# A helical minibinder against a Rhodococcus carrier domain

The target was a carrier domain-containing protein from Rhodococcus, with this sequence: MNANEIIKEVLTQKFEVDGADITDEATFETMDLDSLSQVEFGTALRKRLGIDLTDAELQEVETLSDVYALVEQKLPVR

The starting design was a 90-residue minibinder: MSERERRRRRQELMRRIRRLWRFVDALVRNNPEKLYQLIQAFLEILDEVEEGRLNPREVVERIGEVLEEHGVPEEIARRIMEEAERRLLQ

Here is the predicted structure of the unmutated complex.
């Protein structure tokens, strides 16, 4: 399962986000994720992907597509 | 009680805690440092519930301890605890 699939699984499984709402243009607001959920999301990604992703870095992105790019930057080089 | 039913009950409790958080957030949002500290404490509570270490009454008790520990004003803490009891204990 690639990183983007893991991110989507976290959103659907842990946060119960409707799959129809999981688009590249989605934001934390459009996915109805409050302040607690946003921090919890970062923690879940760090745990599932083993990456050094900070809460401050997540605050700087707007869309899910930005999240994908940020995570890609953090993944180990192949 | 089956393991599947126990897991389902834990997930429902976690959903109720997340919804309670929206109430808490609305009451404390004008203090960002305190908000972040409470977020971290609530995430620890969610982890313990997910691991099966807290029942609903223990969650309510833990929330009270968290509010006191982080210096939430007594009037605000009282409102949060009333809502926590209503939402988590029925």
């Amino acid at each position: 399962m690639n990183a983007n699939e893991i991110i989507k699984e976290v959103l659907t499984q842990k946060f119960e986000v409707d799959g129809a709402d999981i688009t590249d243009e989605a934001t934390f607001e459009t996915m109805d994720l409050d302040s607690l959920s946003q921090v919890e999301f970062g923690t879940a990604l760090r745990k599932r992907l083993g990456i050094d992703l900070t809460d401050a870095e997540l605050q700087e992105v707007e869309t899910l597509s930005d999240v994908y790019a940020l995570v890609e930057q953090k993944l180990p080089v192949r | 009680m089956s393991e599947r039913e126990r897991r389902r009950r834990r997930q429902e409790l976690m959903r109720r805690i997340r919804r309670l958080w929206r109430f808490v957030d609305a009451l404390v949002r004008n203090n960002p440092e305190k908000l972040y500290q409470l977020i971290q404490a609530f995430l620890e509570i969610l982890d313990e519930v997910e691991e099966g270490r807290l029942n609903p009454r223990e969650v309510v008790e833990r929330i009270g301890e968290v509010l006191e520990e982080h210096g939430v004003p007594e009037e605000i803490a009282r409102r949060i605890m009333e809502e926590a009891e209503r939402r988590l204990l029925q």

The site comprised a helical stretch of the target bearing Ser35, Leu36, Val39 and Glu40, with charged residues such as Lys14, Asp32, Asp34 and Asp55 around it. The starting binder met this surface with Arg18, Trp21 and Arg22 from its first helix and Tyr36, Ile39 and Leu43 from its second.

All structures and binding effects described here were computed, and none was measured. Every replacement was made in the binder, and each variant was compared with the current lead, the best design up to that point.

## 1. Asp25 to Tyr, Leu38 to Val and Asp47 to Glu

With these three replacements, predicted affinity fell. Asp25, in the first helix, had only grazed target Ser35, while Leu38 and Asp47, in the second, had no lasting contact with the target. The variant could not be placed reliably on the site, and the loss could not be traced to any one change. The starting design remained the lead.

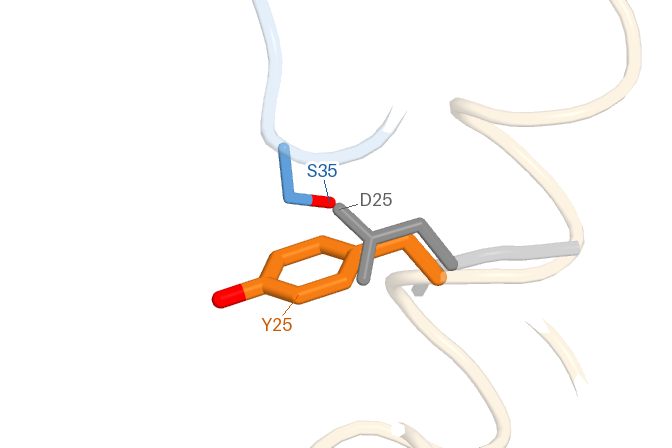
Asp25 to Tyr beside target Ser35, with the old side chain in gray, the new one in orange and target residues in blue. Dashes in these pictures mark polar contacts in a single prediction; only those that persist from model to model count as bonds in the text.

## 2. Arg9 to Ala

Replacing Arg9 with Ala left predicted affinity about level. Neither side chain engaged the target from this early position in the first helix, so the positive charge appeared dispensable. The replacement was not kept.

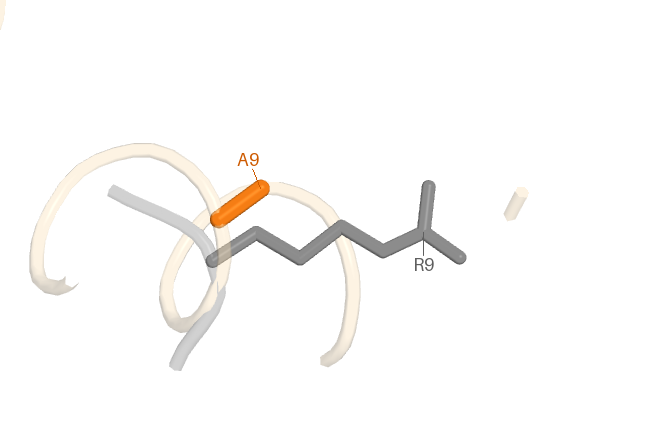
Arg9 to Ala, with no target residue near enough to be drawn.

## 3. Ala26 to Pro

Predicted affinity rose when Ala26, in the first helix, became Pro. Neither residue made steady contact with the target, so direct contacts did not explain the gain. Proline restricts the backbone and can bend or end a helix, and it may have adjusted how neighboring side chains were presented. This variant became the current lead.

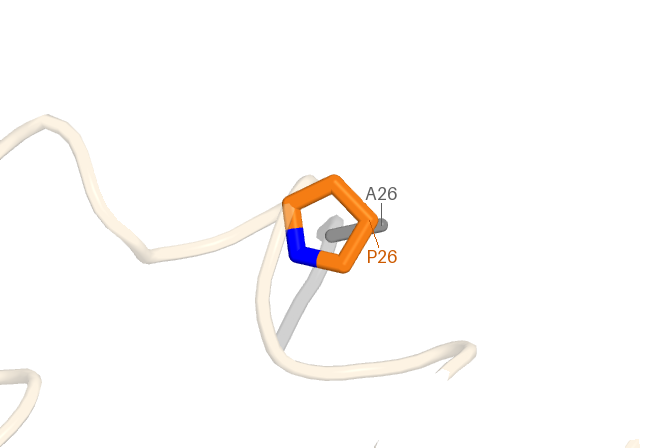
Ala26 to Pro, with no target residue within drawing range.

## 4. Trp21 to Arg

Changing Trp21 to Arg made predicted affinity fall sharply. The tryptophan had packed against target Leu36 and formed a hydrogen bond with target Ser35, whereas the variant had no dependable binding pose. Arginine can donate hydrogen bonds too, but its flexible, charged side chain was probably a poor substitute for a broad ring against leucine. Trp21 stayed.

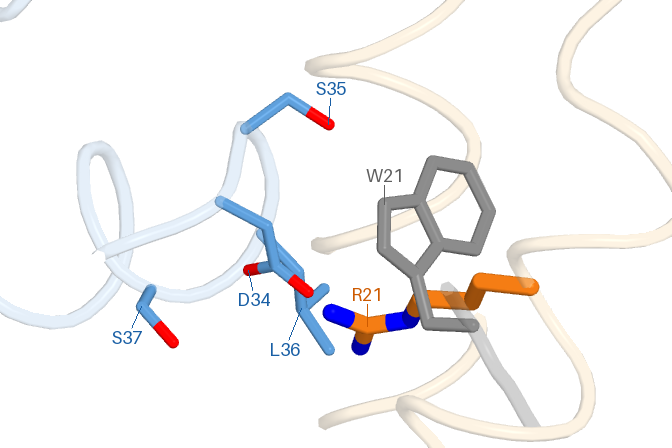
Trp21 to Arg, superimposed on the earlier design's pose, with target Asp34, Ser35, Leu36 and Ser37.

## 5. Arg22 to Tyr, Ile39 to Lys and Leu46 to Gln

This combination brought a steep fall in predicted affinity. Arg22 had formed salt bridges with target Asp32 and Asp34, Ile39 had rested on target Ser35, Leu36 and Val39, and Leu46 had lightly touched target Leu36 and Glu40. No trustworthy pose emerged for the variant. Removing a complementary charge and putting polar groups against a nonpolar patch were both plausible causes, but their effects could not be separated. The lead was unchanged.

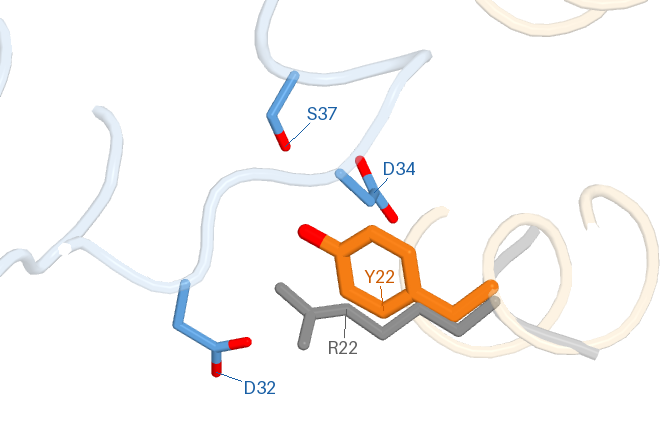
Arg22 to Tyr, overlaid on the earlier design's pose, near target Asp32, Asp34 and Ser37.

## 6. Asp25 to Asn

When Asp25 became Asn, predicted affinity fell. In the current lead, the aspartate formed a hydrogen bond with target Ser35, which the neutral amide barely reached. Elsewhere, binder Tyr36 lost its packing on target Val39 and Asp55, while new contacts appeared, including a salt bridge from binder Glu50 to target Lys14. These mixed changes gave no clear explanation, and the variant was set aside.

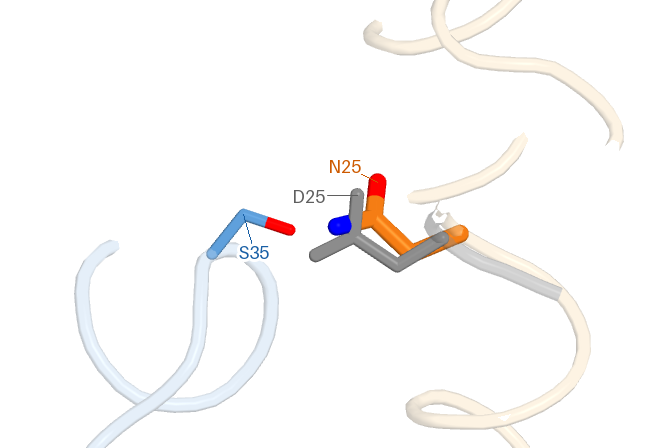
Asp25 to Asn next to target Ser35.

## 7. Arg22 to Glu

The replacement of Arg22 with Glu caused a large fall in predicted affinity. Arginine had paired with target Asp32 and Asp34 and had also formed a hydrogen bond with the Asp32 backbone. Glutamate gave up these interactions and placed a negative charge close to Asp34, so repulsion probably compounded the lost attraction. Arg22 was retained.

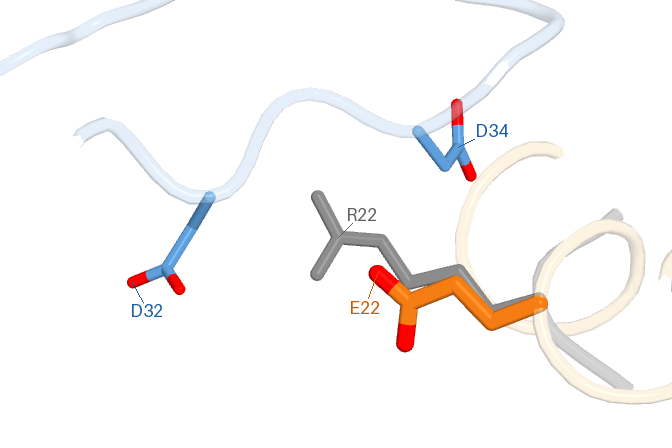
Arg22 to Glu facing target Asp32 and Asp34.

## 8. Leu43 to Thr

Predicted affinity fell with Thr in place of Leu43. From the second helix, leucine had spanned target Leu36, Val39 and Glu40, but the shorter, more polar threonine packed only on Val39. Binder Phe42 and Leu46 picked up contacts with target Leu36, apparently without making up for the missing nonpolar bulk. The lead kept Leu43.

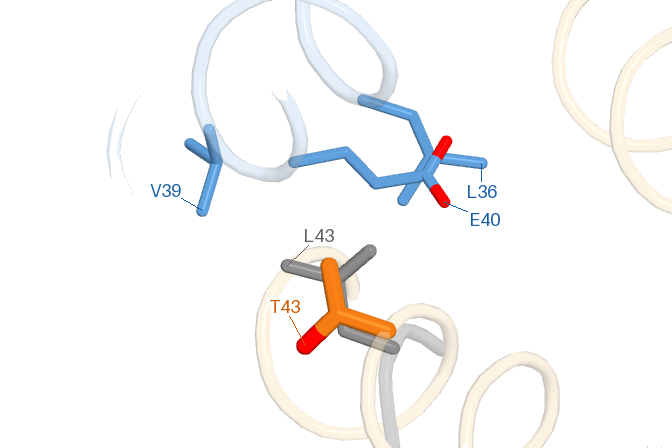
Leu43 to Thr against target Leu36, Val39 and Glu40.

## 9. Ile39 to Leu

Exchanging Ile39 for its isomer Leu made predicted affinity fall steeply. Isoleucine had packed on target Ser35, Leu36 and Val39, and leucine held on to Leu36 alone. Binder Tyr36 also lost its contacts with target Val39 and Asp55, although some new packing formed elsewhere. Because the two isomers are similar in size and hydrophobicity, the result suggested that the position of the branch mattered. Ile39 remained.

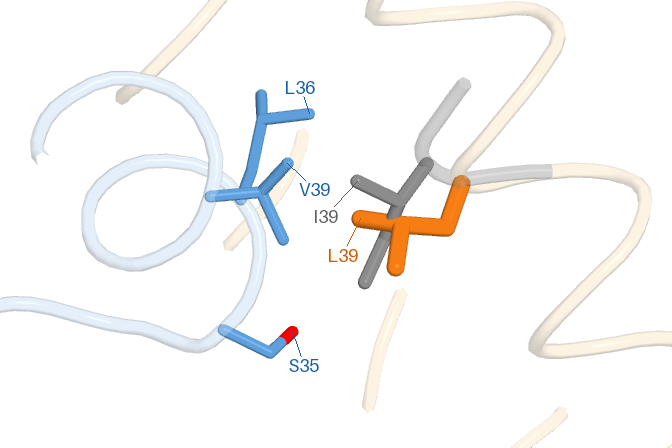
Ile39 to Leu among target Ser35, Leu36 and Val39.

## 10. Arg9 to Ala, Leu35 to Glu and Gln40 to Met

Together, these replacements left predicted affinity essentially unchanged. Binder Glu35, in the second helix, formed a hydrogen bond with target Ser35, where leucine had made no steady contact. Met40 only brushed target Val39 and Asp55, as glutamine had, and position 9 remained out of contact. The added hydrogen bond brought no net benefit in this combination, and none of the changes was adopted.

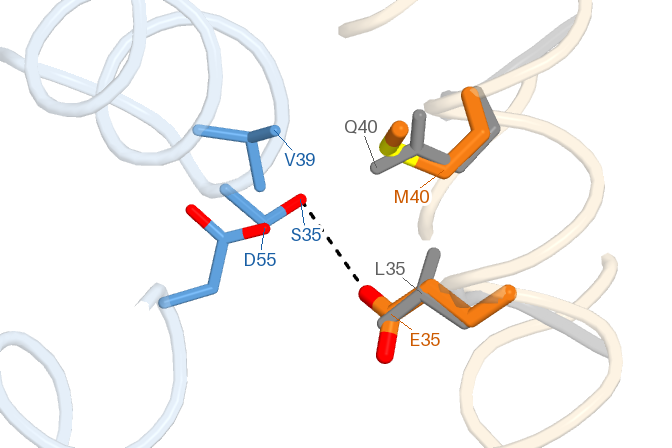
Gln40 to Met and Leu35 to Glu, with target Ser35, Val39 and Asp55.

## 11. Arg18 to Tyr

With Arg18 changed to Tyr, predicted affinity fell a long way. The arginine, in the first helix, had formed a salt bridge with target Glu40, despite lying near the like charge of target Lys14. The variant's position on the target was uncertain. A neutral ring could not reproduce the ion pair, whose value seemed to outweigh any repulsion from the lysine. Arg18 was kept.

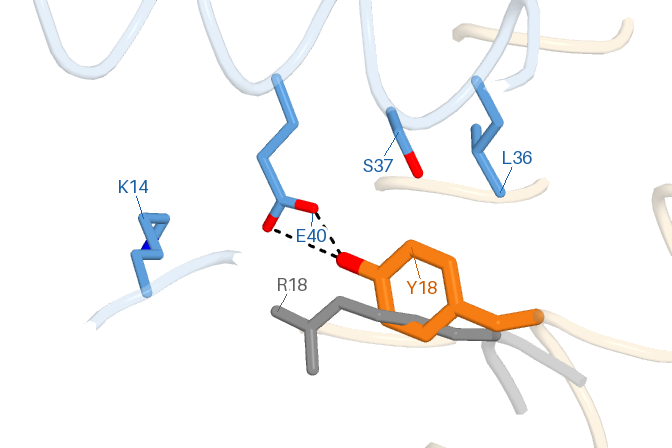
Arg18 to Tyr near target Lys14, Leu36, Ser37 and Glu40.

## 12. Asp25 to Glu, Asn30 to Asp and Gln40 to Met

Predicted affinity held roughly steady after these three replacements. The longer Glu25 only grazed target Ser35 and lost aspartate's hydrogen bond. Position 30, in a loop, stayed clear of the target, Met40 lightly touched target Val39, and binder Tyr36 lost its packing on target Val39 and Asp55. The hydrogen bond from position 25 thus seemed nonessential, although compensation by another change was possible. The current lead stood.

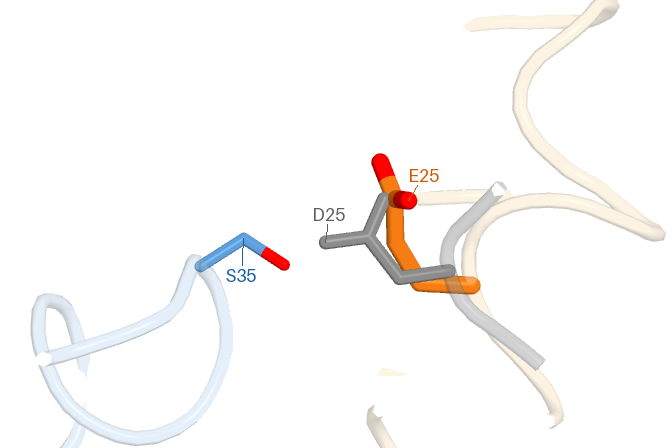
Asp25 to Glu alongside target Ser35.

## 13. Leu35 to Glu, Asp47 to Glu and Arg87 to Glu

On introducing these three glutamates, predicted affinity rose. Binder Glu35 just reached target Ser35, while positions 47 and 87, the latter in the fourth helix, had no steady target contact before or after. Elsewhere, binder Phe42 packed on target Leu36 and binder Glu50 paired with target Lys14, as Tyr36 gave up its packing on target Val39 and Asp55.

Similar shifts had accompanied the fall with Asn25, so they did not by themselves explain the gain. No single replacement could be credited, and all three passed into the new lead.

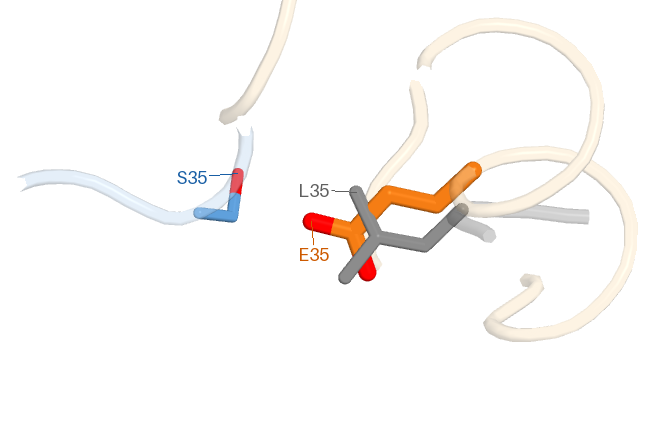
Leu35 to Glu in the binder, beside target Ser35.

## 14. Tyr36 to Glu

Turning Tyr36 into Glu made little difference to predicted affinity. The tyrosine, in the second helix, had formed a hydrogen bond with target Asp55, whereas glutamate made no lasting contact. That bond evidently contributed little, perhaps because water could satisfy the same groups at the edge of the site. The lead retained Tyr36.

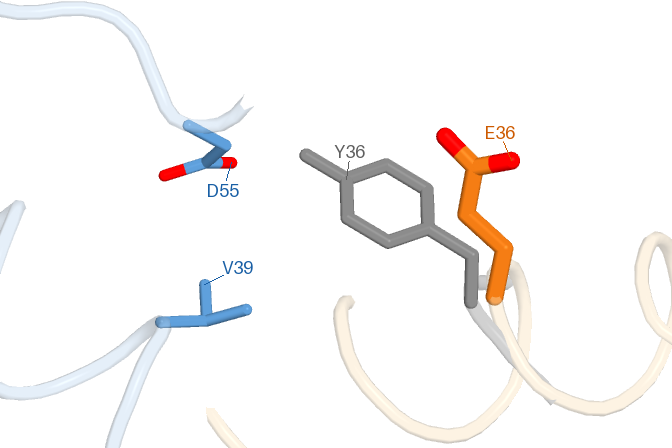
Tyr36 to Glu near target Val39 and Asp55.

## 15. Ile39 to Leu

Ile39 was changed to Leu in the updated lead, and predicted affinity again fell sharply. This time leucine touched the same target residues as isoleucine, namely Ser35, Leu36 and Val39, so lost partners could not account for the result. Isoleucine branches closer to the backbone and may simply have fitted this surface more snugly. It stayed in place.

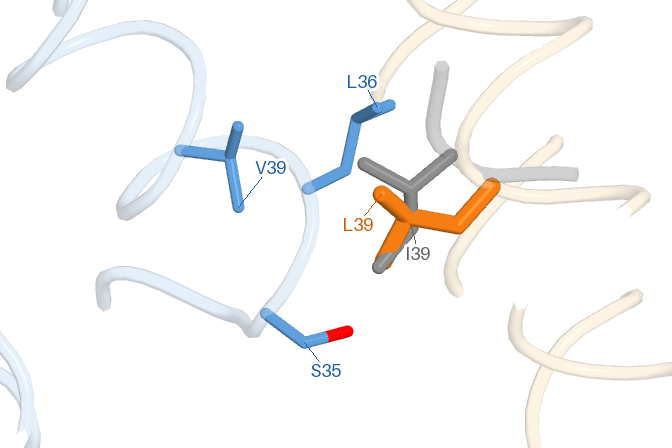
Ile39 to Leu with target Ser35, Leu36 and Val39.

## 16. Arg22 to Asn

Predicted affinity fell when Asn replaced Arg22. The short, neutral side chain barely met target Asp34, and arginine's bonds to target Asp32 and Asp34 disappeared. The fall was smaller than with glutamate in the earlier lead, consistent with losing an attraction without adding a repulsion. The variant was not carried forward.

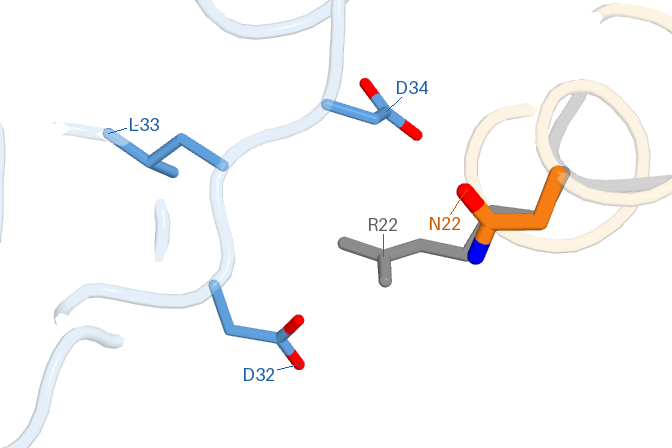
Asp32, Leu33 and Asp34 of the target, shown with the binder's Arg22 to Asn replacement.

## 17. Asp25 to Tyr

With Asp25 to Tyr as the only replacement, predicted affinity rose. Tyrosine merely grazed target Ser35, giving up aspartate's hydrogen bond, but the surrounding contacts rearranged. Binder Glu35 now formed a hydrogen bond with Ser35, Trp21 added packing on target Asp34, and Glu47 made a salt bridge with target Lys47. Meanwhile, binder Arg22 lost its bonds to target Asp32 and Asp34.

The benefit therefore seemed indirect, perhaps a better seating of the two helices. Tyr25 had also been part of the first variant, whose fall could have reflected its accompanying changes or the different background. Here it entered the lead.

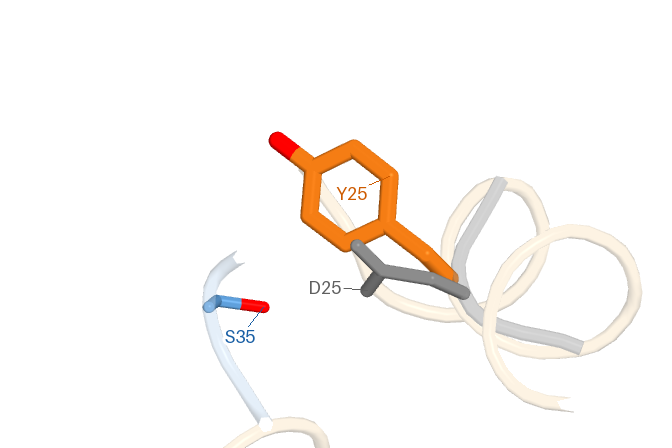
Asp25 to Tyr adjacent to target Ser35.

## 18. Ile39 to Ala

Shortening Ile39 to Ala produced a large fall in predicted affinity. The methyl group still touched target Val39 but no longer packed on Ser35 or Leu36. Despite some new packing nearby, binder Arg15 lost its salt bridge with target Glu16, and Arg18 lost contact with target Phe15 and the Lys14 backbone. Together with the leucine results, this suggested that position 39 needed both bulk and a particular shape. Ile39 was preserved.

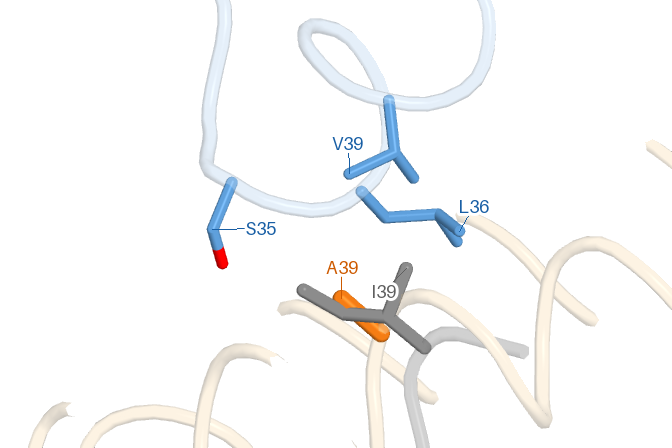
Ile39 to Ala opposite target Ser35, Leu36 and Val39.

## 19. Trp21 to Phe

Substituting Phe for Trp21 made predicted affinity fall markedly. Phenylalanine still packed on target Leu36, but lost the packing on target Asp34 and, lacking the indole NH, the hydrogen bond to target Ser35. Binder Glu35 also lost its bond to that serine. Arg22 recovered its interactions with target Asp32 and Asp34, which did not rescue the variant. As arginine had also fared badly here, the position seemed to call for a large ring and a hydrogen-bond donor together. The lead kept Trp21.

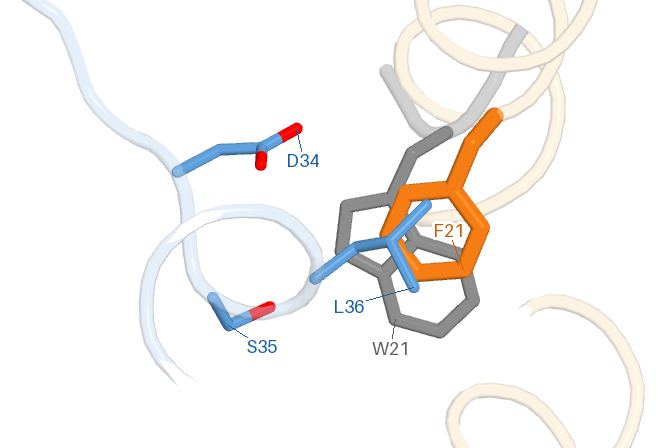
Trp21 to Phe beside target Asp34, Ser35 and Leu36.

## The final design and the preferences of the site

The best design overall was variant 17, which carried Tyr25, Pro26, Glu35, Glu47 and Glu87. Its predicted affinity was far above that of the starting design, and its interface was modelled with confidence.

Final sequence: MSERERRRRRQELMRRIRRLWRFVYPLVRNNPEKEYQLIQAFLEILEEVEEGRLNPREVVERIGEVLEEHGVPEEIARRIMEEAERELLQ

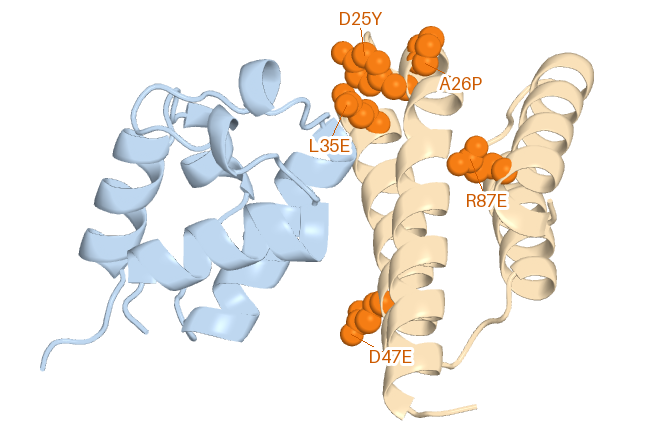
The whole final complex, with the target in pale blue, the binder in pale orange and side chains that differ from the start as orange spheres.

The predictions favored a closely fitted nonpolar core over target Leu36 and Val39. This meant isoleucine at binder position 39, leucine at 43, and tryptophan at 21, where the ring could also donate a hydrogen bond to target Ser35. Binder Phe42 and Leu46 added packing on Leu36.

Around that core, the predictions favored complementary charges, notably binder Arg18 opposite target Glu40. Arg22 was also preferred near target Asp32 and Asp34, although the final design no longer showed those salt bridges. Binder Arg15, Glu47 and Glu50 paired with target Glu16, Lys47 and Lys14, respectively, but their individual worth was not isolated. Pro26 and, in the later background, Tyr25 helped with little or no direct contact, while Arg9 and Tyr36 tolerated replacement.

The changes to avoid, by these predictions, were a negative charge at position 22, loss of the arginine at 18, and smaller or more polar side chains in the core. Even the conservative exchanges of Ile39 to Leu and Trp21 to Phe carried large predicted costs.